Side-chain replacements in a nanobody modelled against ribonuclease VapC

The target is the bacterial ribonuclease VapC: MRALLDVNVLIALHDCEHVHHDRAVEWFDANIEQGWASSPLTQNGCLRVMSQAAYSHPQPLAMLVHMLQSSTAAPWHQLWPDDISILDAAHFRHAHIHSPRQLTDLYLLGLAVQHQGCLVSFDQRMPLSAVHGAEPAHMVIL

The starting nanobody, numbered sequentially along its chain, is: QVQLQESGGGLVQAGGSLRLSCAASGSILLGSPYGWYRQAPGKQREFVAISMFLFTVQAGSVKGRFTISRDNAKNTVYLQMNSLEPEDTAVYYCNVFIPSGSYWGQGTQVTVSA

Computed backbone of the complex, before any changes:
Amino acid sequence: MRALLDVNVLIALHDCEHVHHDRAVEWFDANIEQGWASSPLTQNGCLRVMSQAAYSHPQPLAMLVHMLQSSTAAPWHQLWPDDISILDAAHFRHAHIHSPRQLTDLYLLGLAVQHQGCLVSFDQRMPLSAVHGAEPAHMVIL
Amino acid sequence: QVQLQESGGGLVQAGGSLRLSCAASGSILLGSPYGWYRQAPGKQREFVAISMFLFTVQAGSVKGRFTISRDNAKNTVYLQMNSLEPEDTAVYYCNVFIPSGSYWGQGTQVTVSA
């Protein structure tokens, strides 16, 4: 399955001082041949977080853009458009969403299910039942 | 435009070593994915190793045997190939991916005899 990296995994991969950098790189190295994905949402999230002064290792925006341009230029990368909506009951069971903090990850899981891929995340606390068609195989926890 | 030239291929006995070089004649941005693919006769081109912005990645079949390195001042990437096996026999292509597209060298033959 092609793997959509969530915002935090994408950040960890692009910050060599990140506490999870080595875990992200190790997973990426072992799984690169199955392909990986990003979306406009994960790209924007990565850039926004890493360029903030409050981030532990803030970087200039131009350098971060350069890094993402480089890592997404390879043929095993695929851009997945943000072409579903968290509002769509065909994709999501809203009654099973228990916290605002889950919204982005549940959206990304829904996107991954639509693309017959998986979502890669550090966070295990996601209700698969909130996403129609989601199975354990659609979720990779690092 | 970027032009890539591989060198260092040849014939080597199993268990031996080779070092491939790939020099670029144009500007390659720091951090552009720059590395190696190979194609054995009758097989599809397969990934070998690549230098990314912050790290390197090697295909599972070559991990521990092949090491990629990069000299940005010379616009050159190297592939150190140790403990060569007959299954490593292929044409080795270097390649770079930039936002404007991908660029490939002409290839260098590596032949590993038993």

All structures here, and every gain, loss or lack of change in binding, are estimated by computation rather than measured.

In step 1, the sequence containing G31S/F55V/A59G/F97V is predicted to bind more loosely than the starting design. The variant cannot be placed reliably on the target. Binder G31 (CDR1) and A59 (CDR2) originally only graze target S70 and E33, respectively, whereas binder F55 (CDR2) lies against target L13, V25 and F28, and binder F97 (CDR3) covers target A73, A74 and P75. Shrinking both rings to valine plausibly sacrifices nonpolar contact, although no single replacement can be blamed. The starting design remains the running best.

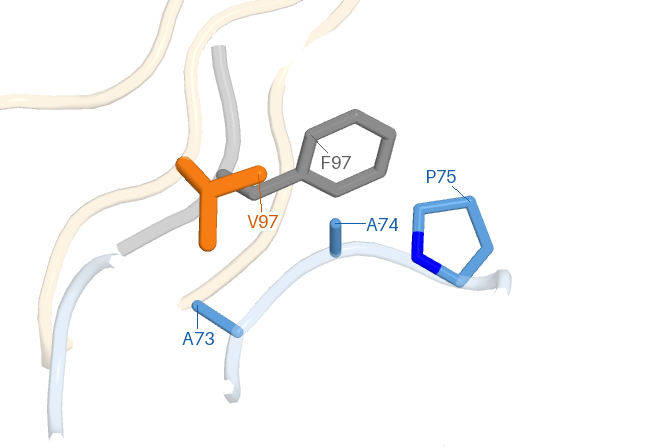
F97V overlaid on the earlier design's pose near target A73, A74 and P75, with the old side chain gray, the new one orange and target residues blue. Dashes in these pictures mark polar contacts in a single prediction; the text follows the consensus of the predictions, so the two can differ.

In step 2, introducing F53G gives a predicted decline in binding. Binder F53, in CDR2, rests on the helical target residue M67, a favorable pairing of an aromatic ring with methionine. Glycine removes the ring and makes the backbone more flexible, and either effect could explain why no dependable complex emerges. F53 is retained.

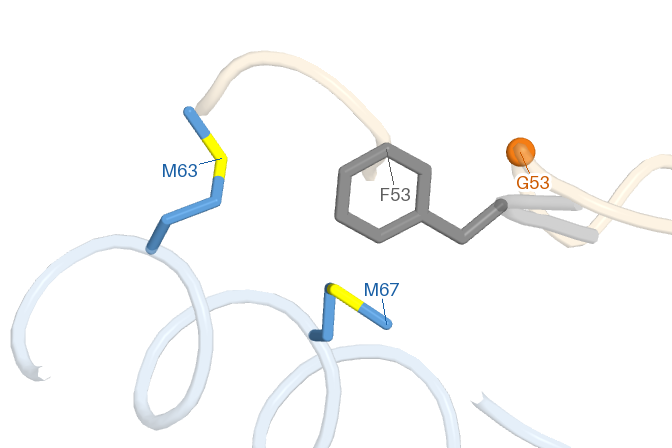
F53G beside target M63 and M67.

Where G31A/S32I/P33D/F55A is made in step 3, the computed affinity slips. The binding geometry is again uncertain. Of the original CDR1 residues, P33 sits against target S70, which G31 and S32 only brush. Alanine at binder position 55 probably leaves the hydrophobic patch of target L13, V25 and F28 uncovered, but the CDR1 replacements may contribute too. None is kept.

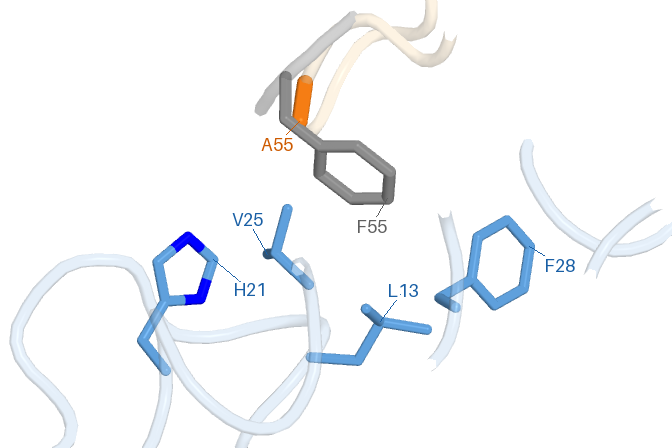
F55A overlaid on the earlier design's pose, with target L13, H21, V25 and F28.

In step 4, the sequence containing F53Y/F55W/Q58K/F97I is expected to bind about as tightly as the running best. Binder Y53 still meets target M67, and binder W55 still meets target L13, V25 and F28, suggesting that other aromatic rings can serve here. Binder K58 turns a marginal contact with target D29 into a backbone hydrogen bond, while binder I97 holds target A73 and A74 but misses P75. Binder I50, L54 and V57 lose contact with target W76, M67 and D29, respectively. Gains and losses may cancel, and the running best is unchanged.

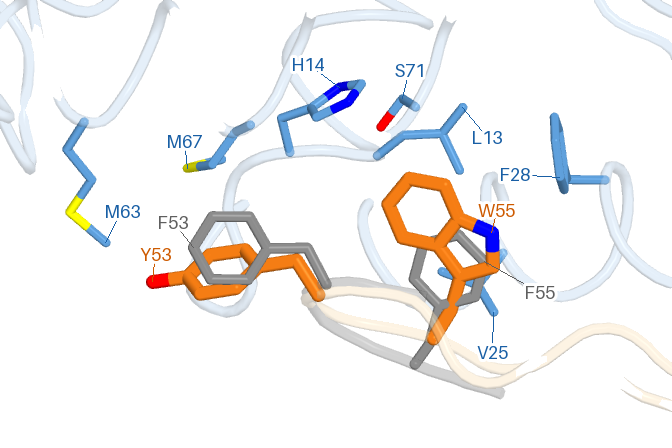
F55W and F53Y among target L13, V25, F28 and M67.

In step 5, introducing F53P/F55M/F97L/P99F lowers predicted binding. The model settles on no trustworthy arrangement. The replacements remove the binder's rings from target M67, from the L13/V25/F28 patch and from A73 through P75 all at once. A new ring at binder position 99, where proline only skims target Q69, apparently does not compensate, and the set is discarded.

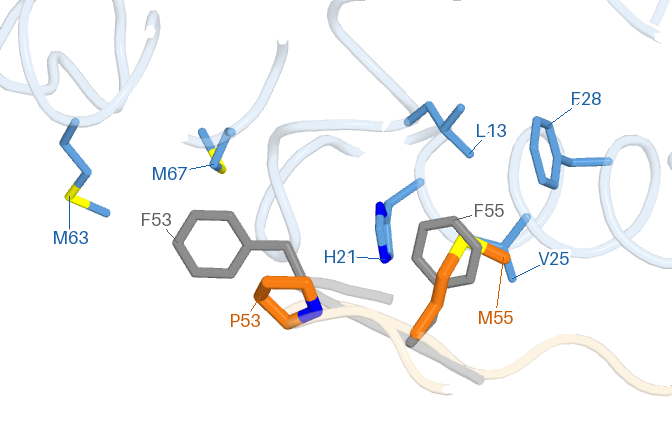
F55M and F53P overlaid on the earlier design's pose, with target L13, V25, F28 and M67.

Where F55Y/F97N/P99W is made in step 6, the modelled affinity falls. With no reliable complex to inspect, only the old contacts offer guidance. Binder Y55 would bring a hydroxyl to the nonpolar target L13, V25 and F28, and binder N97 would offer a small polar amide to target A73, A74 and P75. Either could be costly, and the effect of binder W99 near target Q69 cannot be separated from theirs. The starting design stands.

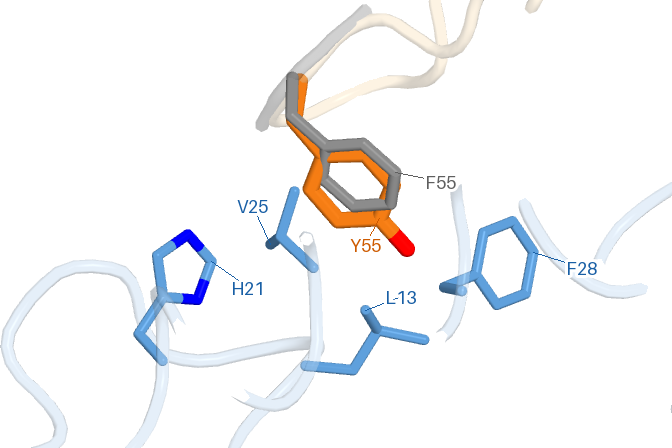
F55Y overlaid on the earlier design's pose, with target L13, H21, V25 and F28.

In step 7, the sequence containing L54F is predicted to bind more tightly. Binder L54, in CDR2, contacts target H14, D15, C16, H21 and M67, and phenylalanine keeps H14, C16 and M67 while giving up the others. The contacts alone do not explain the gain, although a flat ring may fit better among histidine and sulfur-containing side chains. L54F enters the running best.

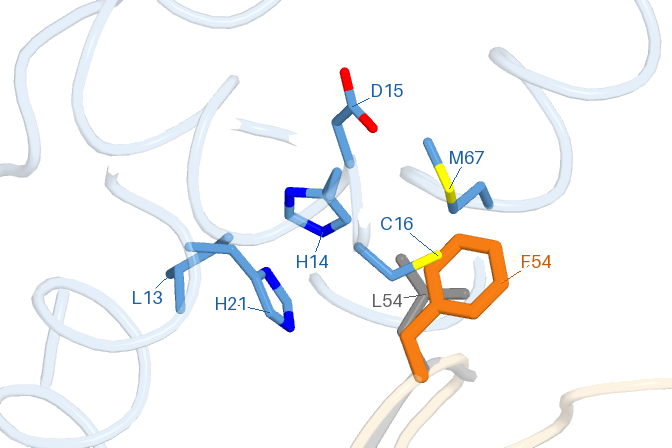
L54F among target H14, D15, C16, H21 and M67.

In step 8, introducing F97T produces a decline in computed binding. Binder F97 spans target A73, A74 and P75, where a helix gives way to a loop, but threonine reaches only A73. Binder Y37 picks up target P75 without making good the loss. The short, partly polar side chain seems a poor cover for this nonpolar stretch, and F97 stays.

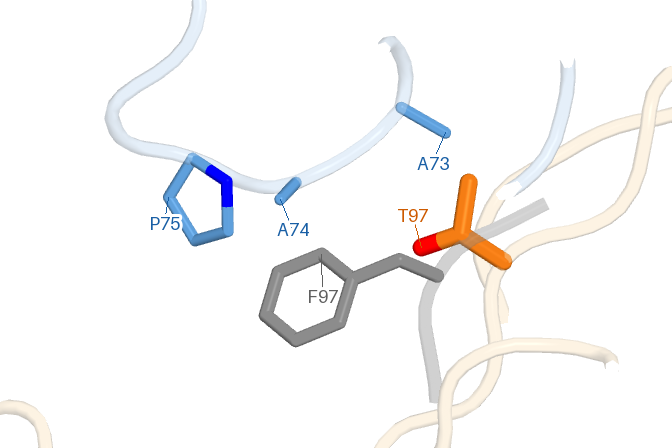
F97T beside target A73, A74 and P75.

Where I50L/F54Y/F55D is made in step 9, the predicted affinity drops sharply. The variant finds no convincing position on the target. In the running best, binder I50 (CDR2) leans on target P75 and W76, and binder F54 on target H14, C16 and M67. The likeliest liability is binder D55, which would put a negative charge against target L13, V25 and F28 and near the acidic D29, though it is not tested alone. All three replacements are dropped.

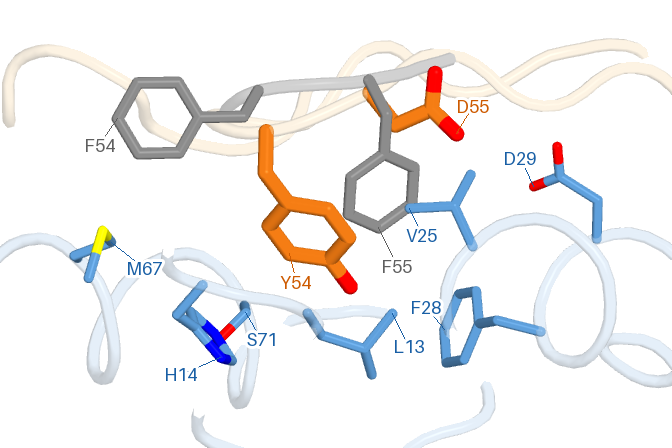
F54Y and F55D with target L13, H14, V25, F28, D29 and M67.

In step 10, the sequence containing P33T/V57H/P99W is predicted to bind far more tightly. Binder T33 keeps proline's contact with target S70 and adds side-chain and backbone hydrogen bonds to it. In CDR2, binder V57 offers only nonpolar contact to target F28, D29 and I32, whereas H57 hydrogen-bonds to target E33 and to both the side chain and backbone of D29, while still touching I32. Binder W99 lies against target Q69, as proline does in the preceding running best. Nearby, binder M52 trades target A74 for F28, and binder F55 trades target L13 for D29. Matching polar target groups with polar partners plausibly drives the gain, but the credit cannot be divided. All three replacements are carried forward.

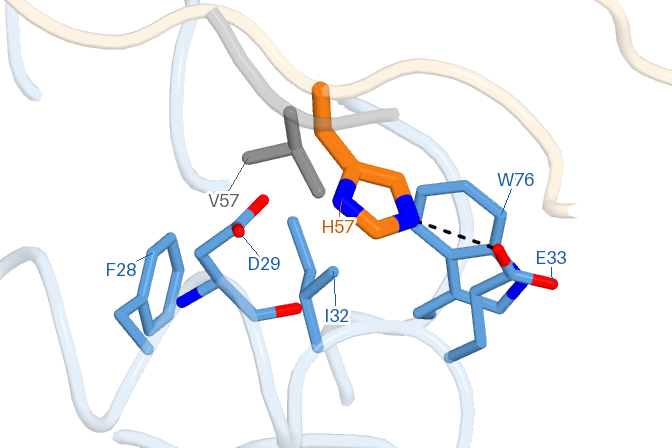
V57H beside target F28, D29, I32 and E33.

In step 11, introducing G31A/F54Y/W99F gives no appreciable shift in predicted binding. Binder A31, like glycine, stays at the fringe of target H66 and S70. Binder position 54 moves from target L13 and H14 to H14 and C16, and binder F99 preserves the contact with target Q69. These conservative exchanges appear to be tolerated together, but they are not adopted.

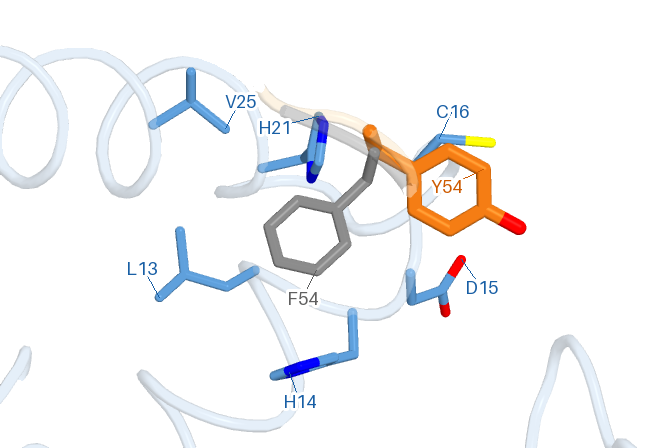
F54Y among target L13, H14 and C16.

Where F55Y is made alone in step 12, the expected affinity slips. Binder Y55 keeps phenylalanine's contacts with target V25, F28, D29 and I32 and even adds a hydrogen bond to D29, so lost contacts are not the explanation. Stripping water from the hydroxyl at this largely hydrophobic site may cost more than the bond returns. F55 is retained.

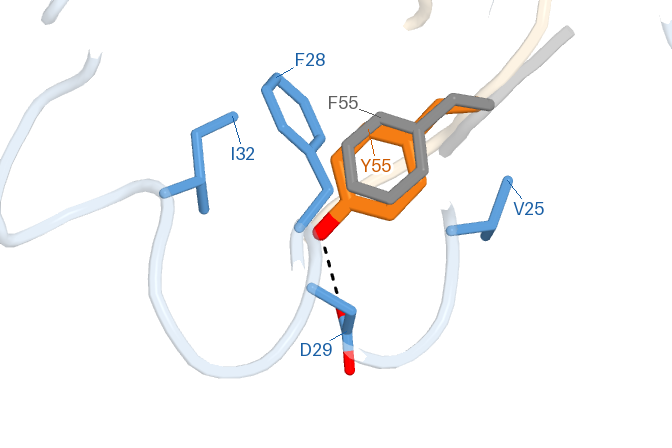
F55Y beside target V25, F28, D29 and I32.

In step 13, the sequence containing Q58K is modelled to bind with essentially unchanged tightness. Glutamine and lysine at this CDR2 position both make only glancing contact with target E33, so the new charge finds no firm partner. Binder H57 gains contact with target W76, while the salt bridge from binder framework residue K63 to target D29 disappears. The running best keeps Q58.

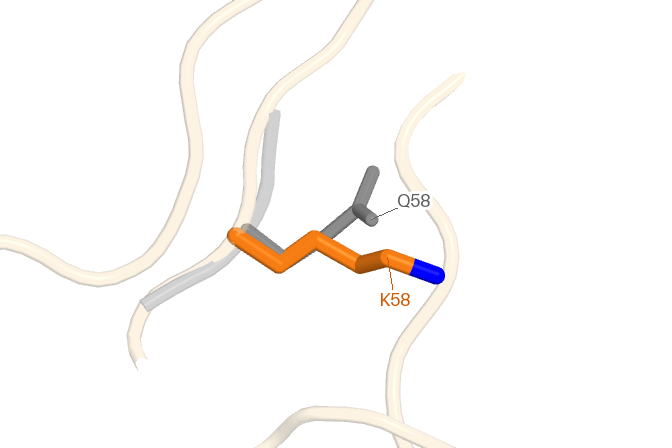
Q58K, with no target residue close enough to be drawn.

In step 14, introducing L30I/T33V/H57R/F97R brings a large decline in predicted binding. In CDR1, binder I30 loses leucine's contact with target M63 and its backbone hydrogen bond to target H66. Binder V33 touches target S70, A73 and A74 but no longer hydrogen-bonds to S70. Binder R57 forms salt bridges with target D29 and E33, and binder R97 bonds to the backbone of target A73 while losing A74. Other contacts shift, with binder L29, M52 and F55 leaving target H66, F28 and V25, respectively. The new salt bridges do not rescue the set, perhaps because the CDR1 attachment is weakened, and it is not kept.

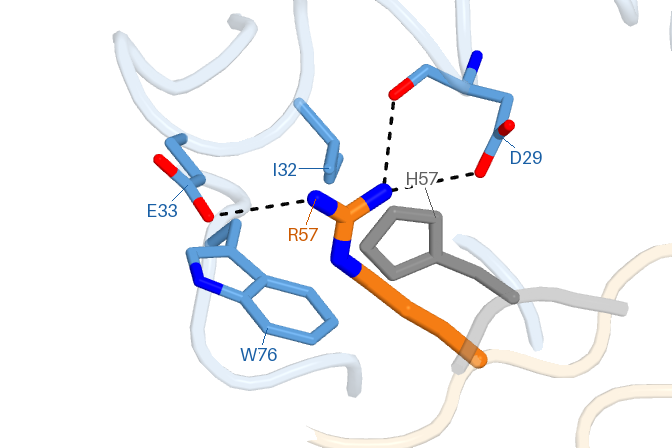
H57R beside target D29, I32, E33 and W76.

Where F97L is made in step 15, the computed affinity decreases. Of target A73, A74 and P75, leucine reaches only A73, and binder I50 also loses P75. Because leucine is nonpolar yet falls short as threonine does, reach and shape seem to matter as well as hydrophobicity. Isoleucine in step 4 retains A74, though its own effect there is not isolated. F97 remains.

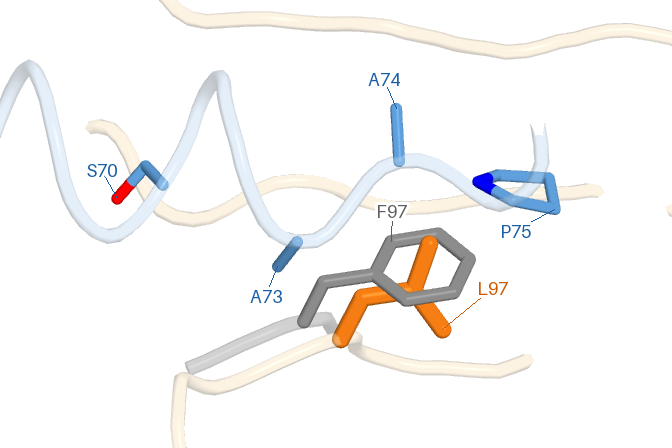
F97L beside target S70, A73, A74 and P75.

In step 16, the sequence containing G31F/S32D/Q58K/I98T is predicted to bind more tightly. Binder G31 only skirts the target helix, whereas F31 settles against its M63, H66 and M67. Binder position 32 exchanges a hydrogen bond to target H66 for side-chain and backbone bonds to target S70. Binder K58 and T98 (CDR3) stay peripheral, near target E33 and A73, respectively. Binder M52, F53 and H57 gain target A74, H14 and W76, respectively, while binder F97 loses target A73 and binder K63 loses its salt bridge. Q58K alone is neutral in step 13 and the clearest new contacts are in CDR1, so that loop is the probable source of the gain. All four replacements are kept.

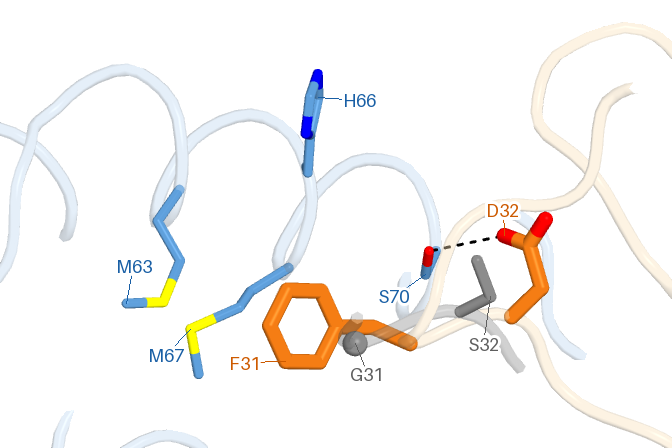
G31F and S32D beside target M63, H66, M67 and S70.

The best design overall carries G31F/S32D/P33T/L54F/V57H/Q58K/I98T/P99W. It has a confidently modelled interface and is predicted to bind far more tightly than the starting nanobody. Its sequence is: QVQLQESGGGLVQAGGSLRLSCAASGSILLFDTYGWYRQAPGKQREFVAISMFFFTHKAGSVKGRFTISRDNAKNTVYLQMNSLEPEDTAVYYCNVFTWSGSYWGQGTQVTVSA

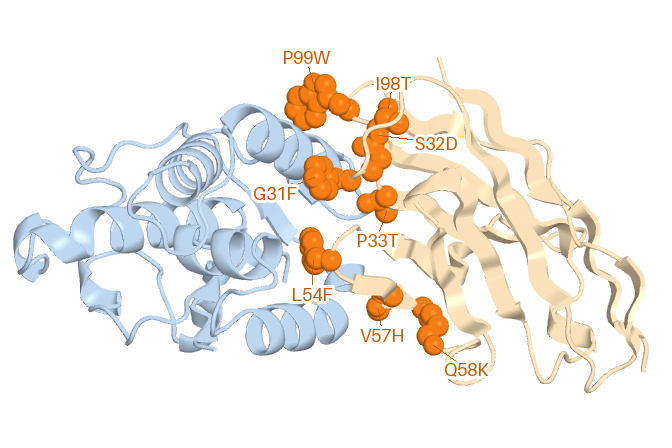
The whole final complex, with the target pale blue, the binder pale orange and side chains that differ from the start as orange spheres.

For this target, the predictions favor aromatic cover of the nonpolar helix surfaces. Binder F53, F54 and F55 together engage target L13, H14, V25, F28, I32 and M67, and binder F31 extends this cover to target M63 and H66. Single replacements support phenylalanine over glycine at binder position 53, over leucine at 54 and over tyrosine at 55. The target loop from A74 to W76 is best met by phenylalanine at binder position 97, alongside binder F47, I50 and M52, while binder W99 rests on target Q69.

At the polar sites, the predictions favor hydrogen-bonding partners, although these are only tested in combination. Binder H57 serves target D29 and E33, and a small polar CDR1 residue serves target S70, a role held by binder D32 in the final model, where binder T33 lies against target A74. The changes to avoid are removing the ring at binder position 53, placing small, hydroxyl-bearing or acidic side chains at 55, and shortening the side chain at 97. An added hydrogen bond or salt bridge does not by itself ensure better predicted binding.